The target was small ribosomal subunit protein bS6 from Endomicrobiia.

Target sequence (residues written without a prefix): MNYESIFIISPEVPAEKIEELTTKAVKIIEDSKGTFKMSQQFGKKRFAYPINKLREGSYVYTEFSGNGETVNALESFFKFNDLIVRFLTVKIEKKKVVAKKTAKSEPQAAKTTNDKGEIK

Starting antibody Fv (heavy chain H: and light chain L:, each numbered sequentially): VH: EVQLVESGGGLIQPGGSLRLSCSASEFTLSNYHMTWVRQAPGKGLEWVSIILKSGDTSYADSVKGRFSISRDDSRNTLYLQMNSLRAEDTAVYYCARPSRRSPDTSDSLDLEIWGQGTMVTVSS VL: QSALTQPPSASGSPGQSVTISCTGTRSDGVVIDDLSWYQQHPGKAPKLIISEATKRPSGVPARFSGSKSGNRASLTVSGLQTEDEADYYCSSAVESKMAFVFGTGTKVTVL

Structure prediction before any mutation:
């Protein structure tokens, strides 16, 4: 199964530590029967509402494949780490966009969408 | 000074239940992860359970389904509810406070504050 | 079985050095760089003496030092004193399981 995960790091955390946290998350994915696909740092972003009295945080996006064990291990790491303010992991069910389909037995696939959870 | 004091240990029969308490002084317990560690007589340290600041919990396989960790923020007290006790649960039980991570220095969780322990004996 | 293995005992004469190993495996989620060491005297609670494999907390004598290499951490007690006779445990948080692991323990005897 494919997943995407966003985790938000406290704004005081320097770039070197953000890389360390990301590397640790990747190792946990790989060690828990998952396969890391990509990550991207989106940098500091302002929250719509304060979270733990913070008005901003550093966002990291990841994509990986795995199972429930993979997600549990990754989210346990996020919960345990004081530097991680919020996270959201969602299952990706990308449906292929099929140009014109003449078969009548299948529902028409929805357009490709980004399925990103809202920050809690 | 920062202190942890365990209580509630005693002698209990197999299959019985017991609740341990850990009172915290000079810090707010809910601002930290909190953990229980036990030590059977003449044996090594064994991690038992943790409750995170968030309220999420985790247990060693040896106690999962029988033990329950909780806290009461209004009393600044950590609890360990122990059910279906077995002879192998006989141990000194310590509560301990893990350190908090620092953005710029530390990435480790150390058990920096320990209580003195309370003895639980499970015997017929 | 513990994921952190230590020798069951070690000994030295006063003034000598004793080194204790702690060996982990990657498959158990143990990170040697984050490993801690605890000293425990009989009837007492454990006391933290080494953090992050090599760092000494305030108030811990300089004769205690930690080192790491590969999947192994070591605790060295130099200038051995009679009060150093105790049990020593390594430990690591296992973040992927929201857990801690303790080593098997080492009894240090001062001859």
């Amino acid at each position: 199964m494919n997943y995407e995960s966003i985790f938000i790091i406290s704004p005081e955390v320097p770039a070197e530590k953000i890389e360390e946290l990301t590397t640790k998350a990747v190792k946990i994915i790989e060690d828990s029967k998952g396969t890391f696909k990509m990550s991207q740092q989106f940098g500091k972003k302002r929250f719509a509402y304060p979270i733990n009295k913070l008005r901003e945080g550093s966002y990291v996006y990841t994509e990986f494949s795995g199972n429930g064990e993979t997600v549990n291990a990754l989210e346990s790491f996020f919960k345990f780490n004081d530097l991680i303010v919020r996270f959201l992991t969602v299952k990706i069910e990308k449906k292929k966009v099929v140009a014109k389909k003449t078969a009548k037995s299948e529902p028409q696939a929805a357009k490709t969408t980004n399925d990103k959870g809202e920050i809690k | 000074e920062v202190q942890l004091v365990e209580s509630g240990g005693g002698l209990i029969q197999p299959g019985g239940s017991l609740r341990l308490s850990c009172s915290a002084s000079e810090f707010t317990l809910s601002n930290y992860h909190m953990t229980w560690v036990r030590q059977a007589p003449g044996k090594g340290l064994e991690w038992v359970s943790i409750i995170l600041k968030s309220g999420d919990t985790s247990y060693a396989d040896s106690v999962k389904g029988r033990f329950s960790i909780s806290r009461d923020d209004s009393r600044n007290t950590l609890y360990l509810q122990m059910n279906s006790l077995r002879a192998e649960d006989t141990a000194v039980y310590y509560c301990a406070r893990p350190s908090r991570r620092s953005p710029d220095t530390s990435d480790s969780l150390d058990l920096e504050i320990w209580g003195q322990g309370t003895m639980v004996t499970v015997s017929s | 079985q513990s994921a952190l293995t230590q020798p069951p005992s070690a000994s030295g004469s006063p003034g000598q050095s004793v080194t204790i190993s702690c060996t982990g495996t990657r498959s158990d989620g143990v990170v040697i760089d984050d490993l801690s060491w605890y000293q425990q005297h009989p009837g007492k609670a454990p006391k933290l003496i080494i953090s992050e494999a090599t760092k000494r907390p305030s108030g811990v004598p300089a004769r205690f030092s930690g080192s790491k290499s590969g999947n192994r951490a070591s605790l060295t007690v130099s200038g051995l004193q009679t009060e150093d006779e105790a049990d020593y445990y390594c430990s690591s948080a296992v973040e992927s399981k929201m857990a801690f692991v303790f080593g098997t323990g080492t009894k240090v005897t001062v001859l």

All structures and binding effects described here were inferred by computation, not observed in experiments.

## Candidate 1

As for S to G at position H:99, S to L at H:102 and R to K at L:26, the binder ended up with far worse predicted binding than the starting design. In CDR-H3, H:S99 had only grazed D82 and H:S102 had only grazed L83, both in a target loop. L:R26 in CDR-L1 had no consistent contact.

The candidate could not be placed on the target with confidence, and such slight contacts did not explain why. Glycine's flexibility or leucine's bulk may have disturbed CDR-H3. The starting design remained the reference, the best design so far.

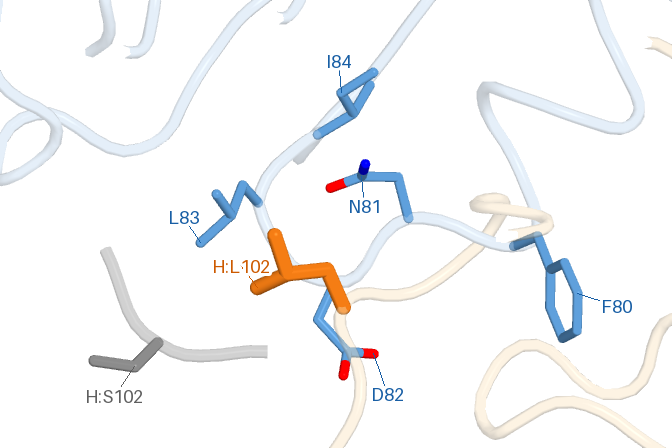
S to L at H:102 near target F80 to I84, overlaid on the earlier pose, with the old side chain gray, the new one orange and target residues blue. In every panel, a dashed line is a polar contact in that particular model; the text follows the consensus of the predictions, so the two can differ.

## Candidate 2

What D to T at position H:107 and L to M at H:109 produced was tighter predicted binding. Both lay in CDR-H3. H:D107 had formed a salt bridge with K24 on a target helix. Threonine instead hydrogen-bonded to and packed against both E20 and K24, and its backbone also bonded to K24. H:M109 lay against F80, as leucine had.

A neutral hydroxyl plausibly suited a patch with both charges better than a carboxylate, which would attract K24 but repel E20. The methionine's share could not be separated out. Both replacements entered the reference.

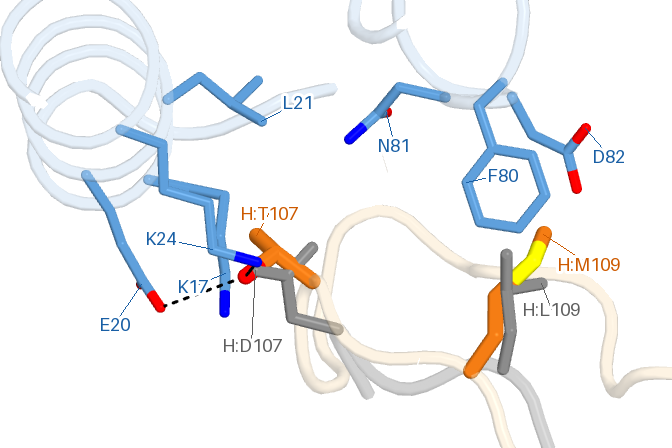
D to T at H:107 and L to M at H:109, with target K17, E20, L21, K24 and F80 to D82.

## Candidate 3

Provided K to I at position H:53, T to E at H:107 and S to D at H:108 were present, the binder's hold was predicted to loosen greatly. No reliable pose emerged. In the reference, H:K53 in CDR-H2 had made a salt bridge with D82, H:T107 had bonded to E20 and K24, and H:S108 had made no lasting contact.

Isoleucine could not pair with D82, and the new acids in CDR-H3 may have been repelled by E20. Either effect could have contributed. The reference was unchanged.

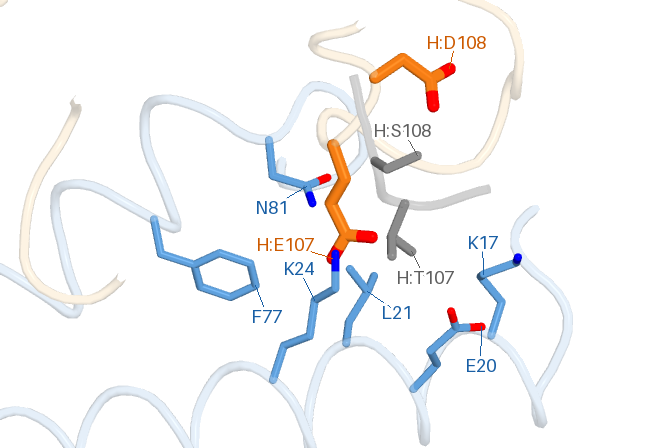
T to E at H:107 and S to D at H:108, overlaid on the earlier pose near target K17, E20, L21, K24, F77 and N81.

## Candidate 4

Summed up briefly, L to Y at position H:52 with P to H at H:103 was far worse for predicted binding. H:L52 in CDR-H2 had rested against K79 and F80, and H:P103 in CDR-H3 against E12, V13 and L83.

The modelled complex was too uncertain to show new contacts. Both replacements put larger, more polar rings where nonpolar side chains had fitted, and losing proline may also have relaxed the loop. Neither was kept.

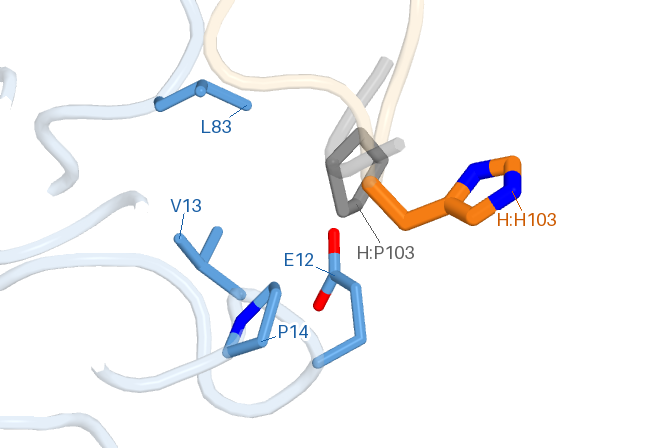
P to H at H:103 beside target E12, V13, P14 and L83.

## Candidate 5

Following M to Y at position H:109 and E to Y at L:95, the modelled complex was more stable. Methionine had simply packed against F80. H:Y109 packed against F80 and N81, and hydrogen-bonded to the backbone of F80 and D82 and to the D82 side chain.

In CDR-L3, L:Y95 gave up glutamate's salt bridge with K24 and leaned against that lysine instead. It retained the packing on F77 and F80 and the backbone-to-backbone bond with F77, while L:A93 lost touch with F80. Tyrosine probably suited this area because its ring could cover nonpolar surface and, at H:109, its hydroxyl could reach the polar loop. The pair joined the reference and shared the credit.

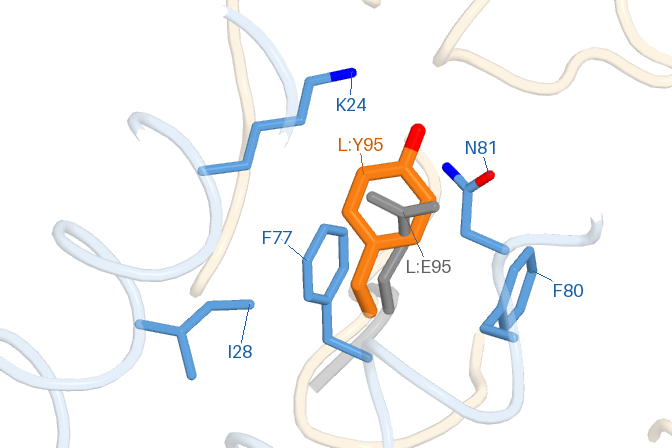
E to Y at L:95 among target K24, I28, F77, F80 and N81.

## Candidate 6

As for L to S at position H:52 and D to N at L:34, the binder ended up binding far worse in the prediction. Serine only brushed K79, where leucine had covered K79 and F80. In CDR-L1, asparagine lost the salt bridge that L:D34 had made with K24.

H:T107 also lost its K17 contact, its bond to E20 and its backbone bond to K24. New packing by H:D56 on K79 and L:A93 on F80 apparently could not offset the loss of nonpolar cover and a charge pair. The reference stood.

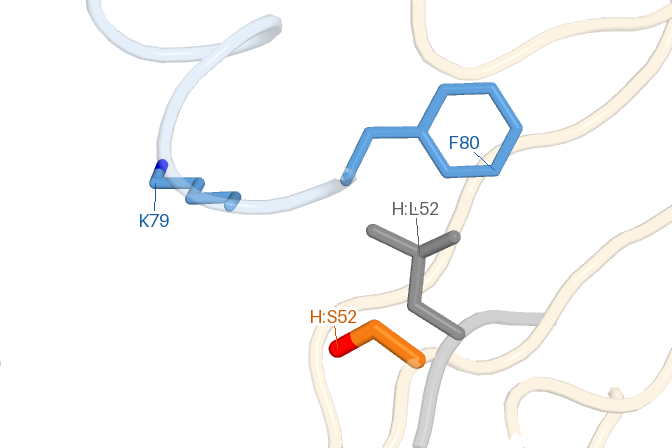
L to S at H:52 beside target K79 and F80.

## Candidate 7

What S to Y at position H:106, T to A at H:107 and S to T at L:96 produced was weaker predicted binding. H:Y106 spread over V13, P14, K17 and L83, where serine had hardly reached L83. L:T96 in CDR-L3 kept serine's contact with A73 and added I28 and a backbone bond to S76. L:A93 regained F80.

However, H:A107 merely skimmed K24 and N81. Threonine had packed against K17, E20 and L21 and hydrogen-bonded to E20, K24 and N81. L:Y95 also lost its backbone bond with F77. The added packing seemed a poor exchange for these hydrogen bonds, and the candidate was dropped.

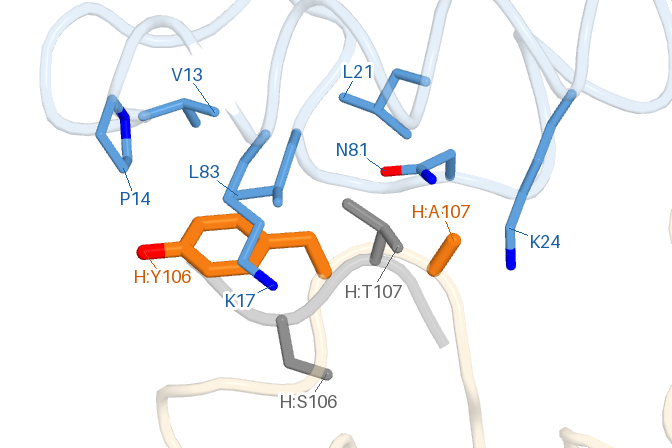
T to A at H:107 and S to Y at H:106, with target V13, P14, K17, L21, K24, N81 and L83.

## Candidate 8

With D to E at position H:104, Y to I at H:109 and S to D at L:96 present, the binder's hold was expected to loosen sharply. H:E104 in CDR-H3 lost aspartate's faint contacts with E12, V13 and L83. H:I109 still met F80 but lacked tyrosine's hydrogen bonds and N81 contact. L:D96 lay against I28 and A73, a nonpolar setting ill suited to a charge.

H:D56 gained a salt bridge with K79 and H:R101 reached L83, while H:T107 left K17. The missing tyrosine bonds were a likely cause, though not an isolated one. Nothing was carried forward.

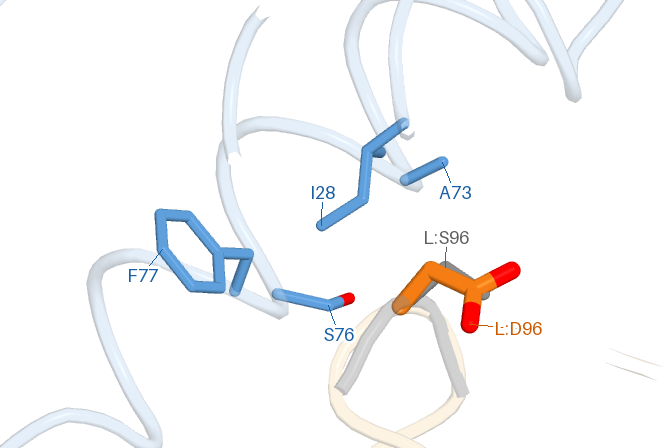
S to D at L:96 near target I28, A73, S76 and F77.

## Candidate 9

In brief, L to H at position H:52, Y to F at H:109 and S to G at L:96 were together predicted to be far worse. No dependable pose was found. Phenylalanine kept the ring but not the hydroxyl that could bond to the target around D82. Histidine brought polarity to leucine's place against K79 and F80, and glycine removed the side chain beside A73.

The result fitted a role for the tyrosine hydroxyl without proving one. The reference was retained.

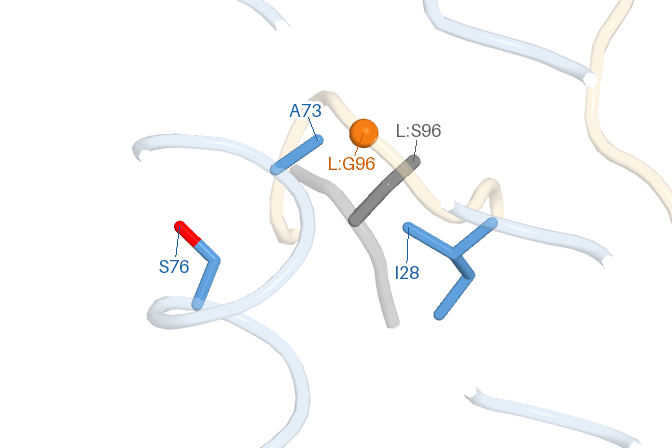
S to G at L:96, overlaid on the earlier pose near target I28, A73 and S76.

## Candidate 10

Following H to Y at position H:33 and Y to M at H:109, the predicted complex was far less stable. H:H33 in CDR-H1 had packed against F80 and bonded to its backbone. The longer tyrosine bonded to the backbone of K79 and N81 instead, and packed against F80 and D82. H:M109 kept only the F80 packing.

H:T107 lost K17 and its backbone bond to K24, while H:R101 gained L83. Methionine had served at H:109 in candidate 2, so it was probably tolerable but inferior, and a tyrosine at H:33 did not make up for it. Both replacements were discarded.

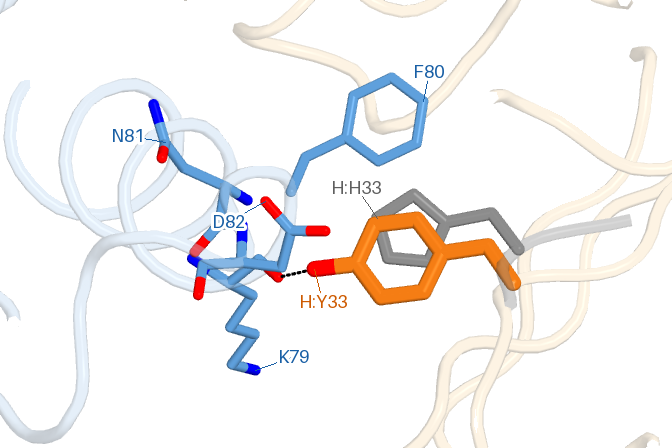
H to Y at H:33 with target K79, F80, N81 and D82.

## Candidate 11

As for T to G at position H:107 and Y to N at H:109, the binder ended up with far worse computed binding. Glycine kept none of threonine's contacts along the helix from K17 to K24. Asparagine, polar but short, scarcely reached F80 and made none of tyrosine's bonds.

H:D56 paired with K79, H:R100 met D82 and H:R101 met L83, while L:M98 left K79. These shifts apparently could not replace the main CDR-H3 anchors, and the reference stayed.

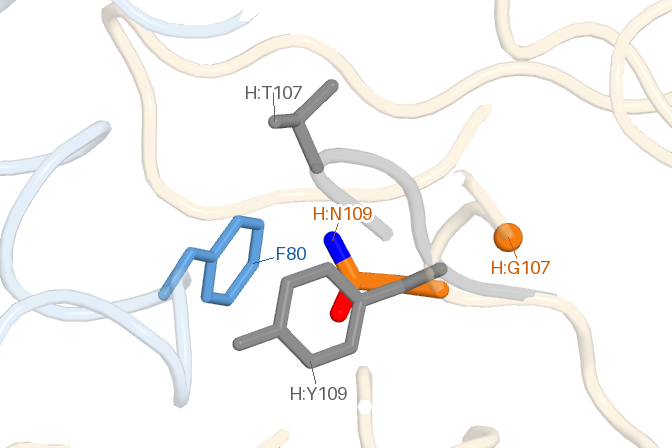
T to G at H:107 and Y to N at H:109 with target F80, the old binder overlaid on the new pose.

## Candidate 12

What L to P at position H:52 and D to T at L:34 produced was much weaker predicted binding, with no trustworthy pose. Proline lacked leucine's reach toward K79 and F80 and may have distorted CDR-H2. Threonine could not supply aspartate's charge for K24. The same positions had changed together in candidate 6, so their effects remained entangled. Neither replacement was adopted.

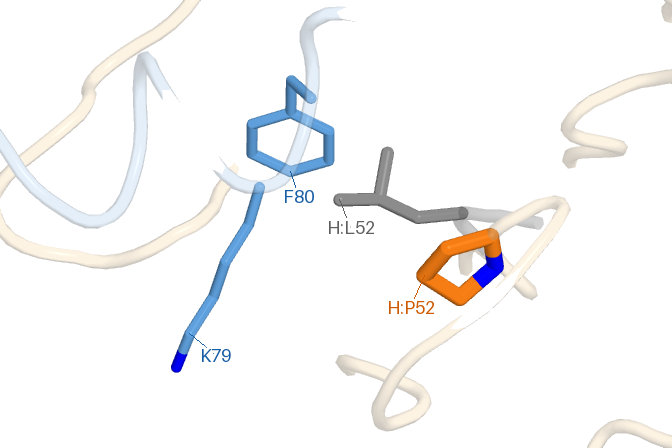
L to P at H:52 next to target K79 and F80.

## Candidate 13

Provided Y to L at position H:109 and D to Y at L:34 were present, the predicted hold loosened greatly, and the binder's placement was uncertain. Leucine could not reproduce tyrosine's bonds to F80 and D82, and L:Y34 put a bulky neutral ring in place of K24's salt-bridge partner. Since leucine had sat against F80 in the starting design, it seemed unlikely to explain the lost pose alone. The reference did not change.

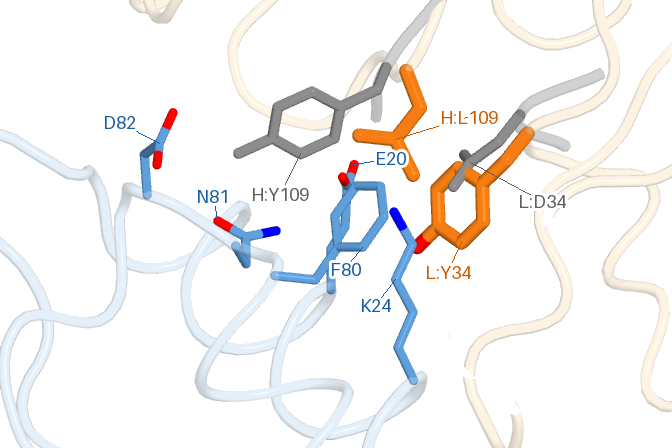
Y to L at H:109 and D to Y at L:34, overlaid on the earlier pose near target E20, K24 and F80 to D82.

## Candidate 14

In short, S to N at position L:96 with K to Q at L:97 was far worse in the prediction. Both lay in CDR-L3. Asparagine touched I28 as well as A73, and glutamine lost lysine's marginal contact with S76. H:R101 gained L83 and L:A93 gained F80.

These modest changes did not explain so large a drop, although an amide may have been awkward against nonpolar I28 and A73. The candidate was set aside.

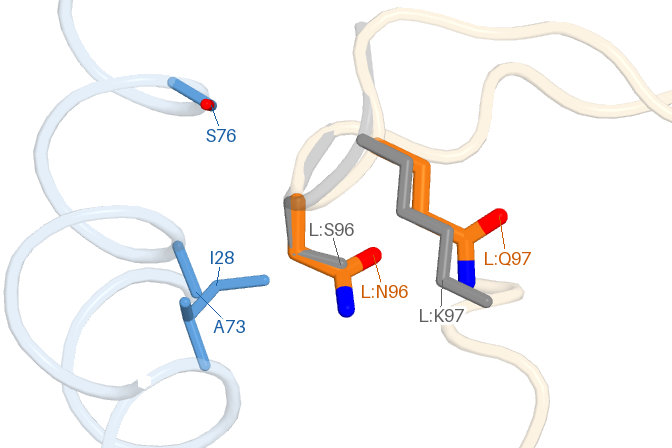
S to N at L:96 and K to Q at L:97 near target I28, A73 and S76.

## Candidate 15

Following P to V at position H:98, R to P at H:101 and D to I at H:110, the complex was predicted to be more stable. None of these CDR-H3 positions held a consistent target contact in either the reference or the candidate, but neighbouring H:R100 gained a salt bridge with D82.

The effect was presumably indirect, with a reshaped or stiffened loop presenting that arginine better. No single replacement could be credited, and all were carried forward.

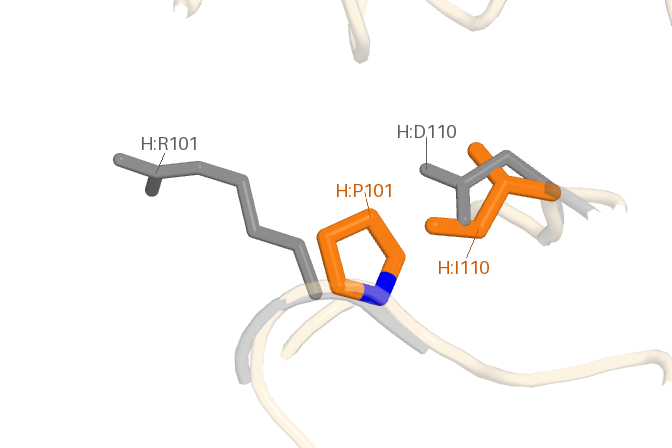
R to P at H:101 and D to I at H:110, with no target residue close enough to be drawn.

## The resulting design

Candidate 15, which included the replacements from candidates 2 and 5, was the best overall. It had a confidently modelled interface and far better predicted binding than the starting design.

Its sequence: VH: EVQLVESGGGLIQPGGSLRLSCSASEFTLSNYHMTWVRQAPGKGLEWVSIILKSGDTSYADSVKGRFSISRDDSRNTLYLQMNSLRAEDTAVYYCARVSRPSPDTSTSYILEIWGQGTMVTVSS VL: QSALTQPPSASGSPGQSVTISCTGTRSDGVVIDDLSWYQQHPGKAPKLIISEATKRPSGVPARFSGSKSGNRASLTVSGLQTEDEADYYCSSAVYSKMAFVFGTGTKVTVL

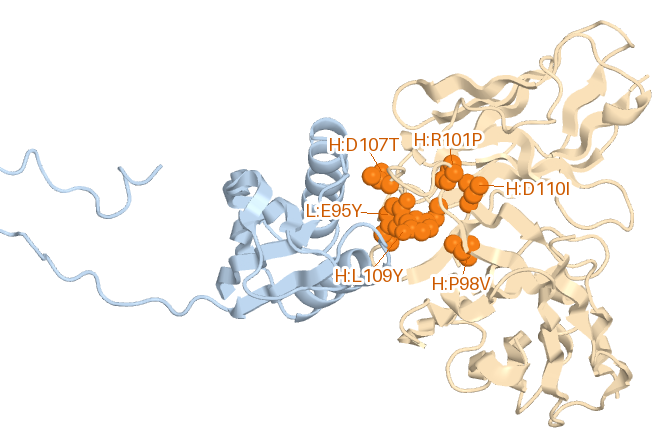
The whole final complex, with the target pale blue, the binder pale orange and side chains that differ from the start as orange spheres.

## What the target wanted

The predictions favored enclosing F80 with aromatic and nonpolar side chains: H:H33, H:I50, H:L52, H:Y109, L:Y95, L:M98 and L:F100. The adjoining loop suited polar partners, with H:Y109 hydrogen-bonding to the backbone and to D82, and basic H:K53 and H:R100 pairing with that acid. On the helix bearing E20 and K24, the favored arrangement was a small neutral hydroxyl side chain at H:107, an acid at L:34 and a tyrosine at L:95 lying against K24 and F77. Serine at L:96 fared best beside A73.

The predictions disfavored candidates that gave up H:L52, H:T107, H:Y109 or L:D34, or that replaced L:S96, although each such change came with others. Extra contacts elsewhere did not rescue them. Changes at CDR-H3 positions away from the target could help, as in candidate 15, but candidate 1 suggested that lightly contacting positions were not automatically safe to alter.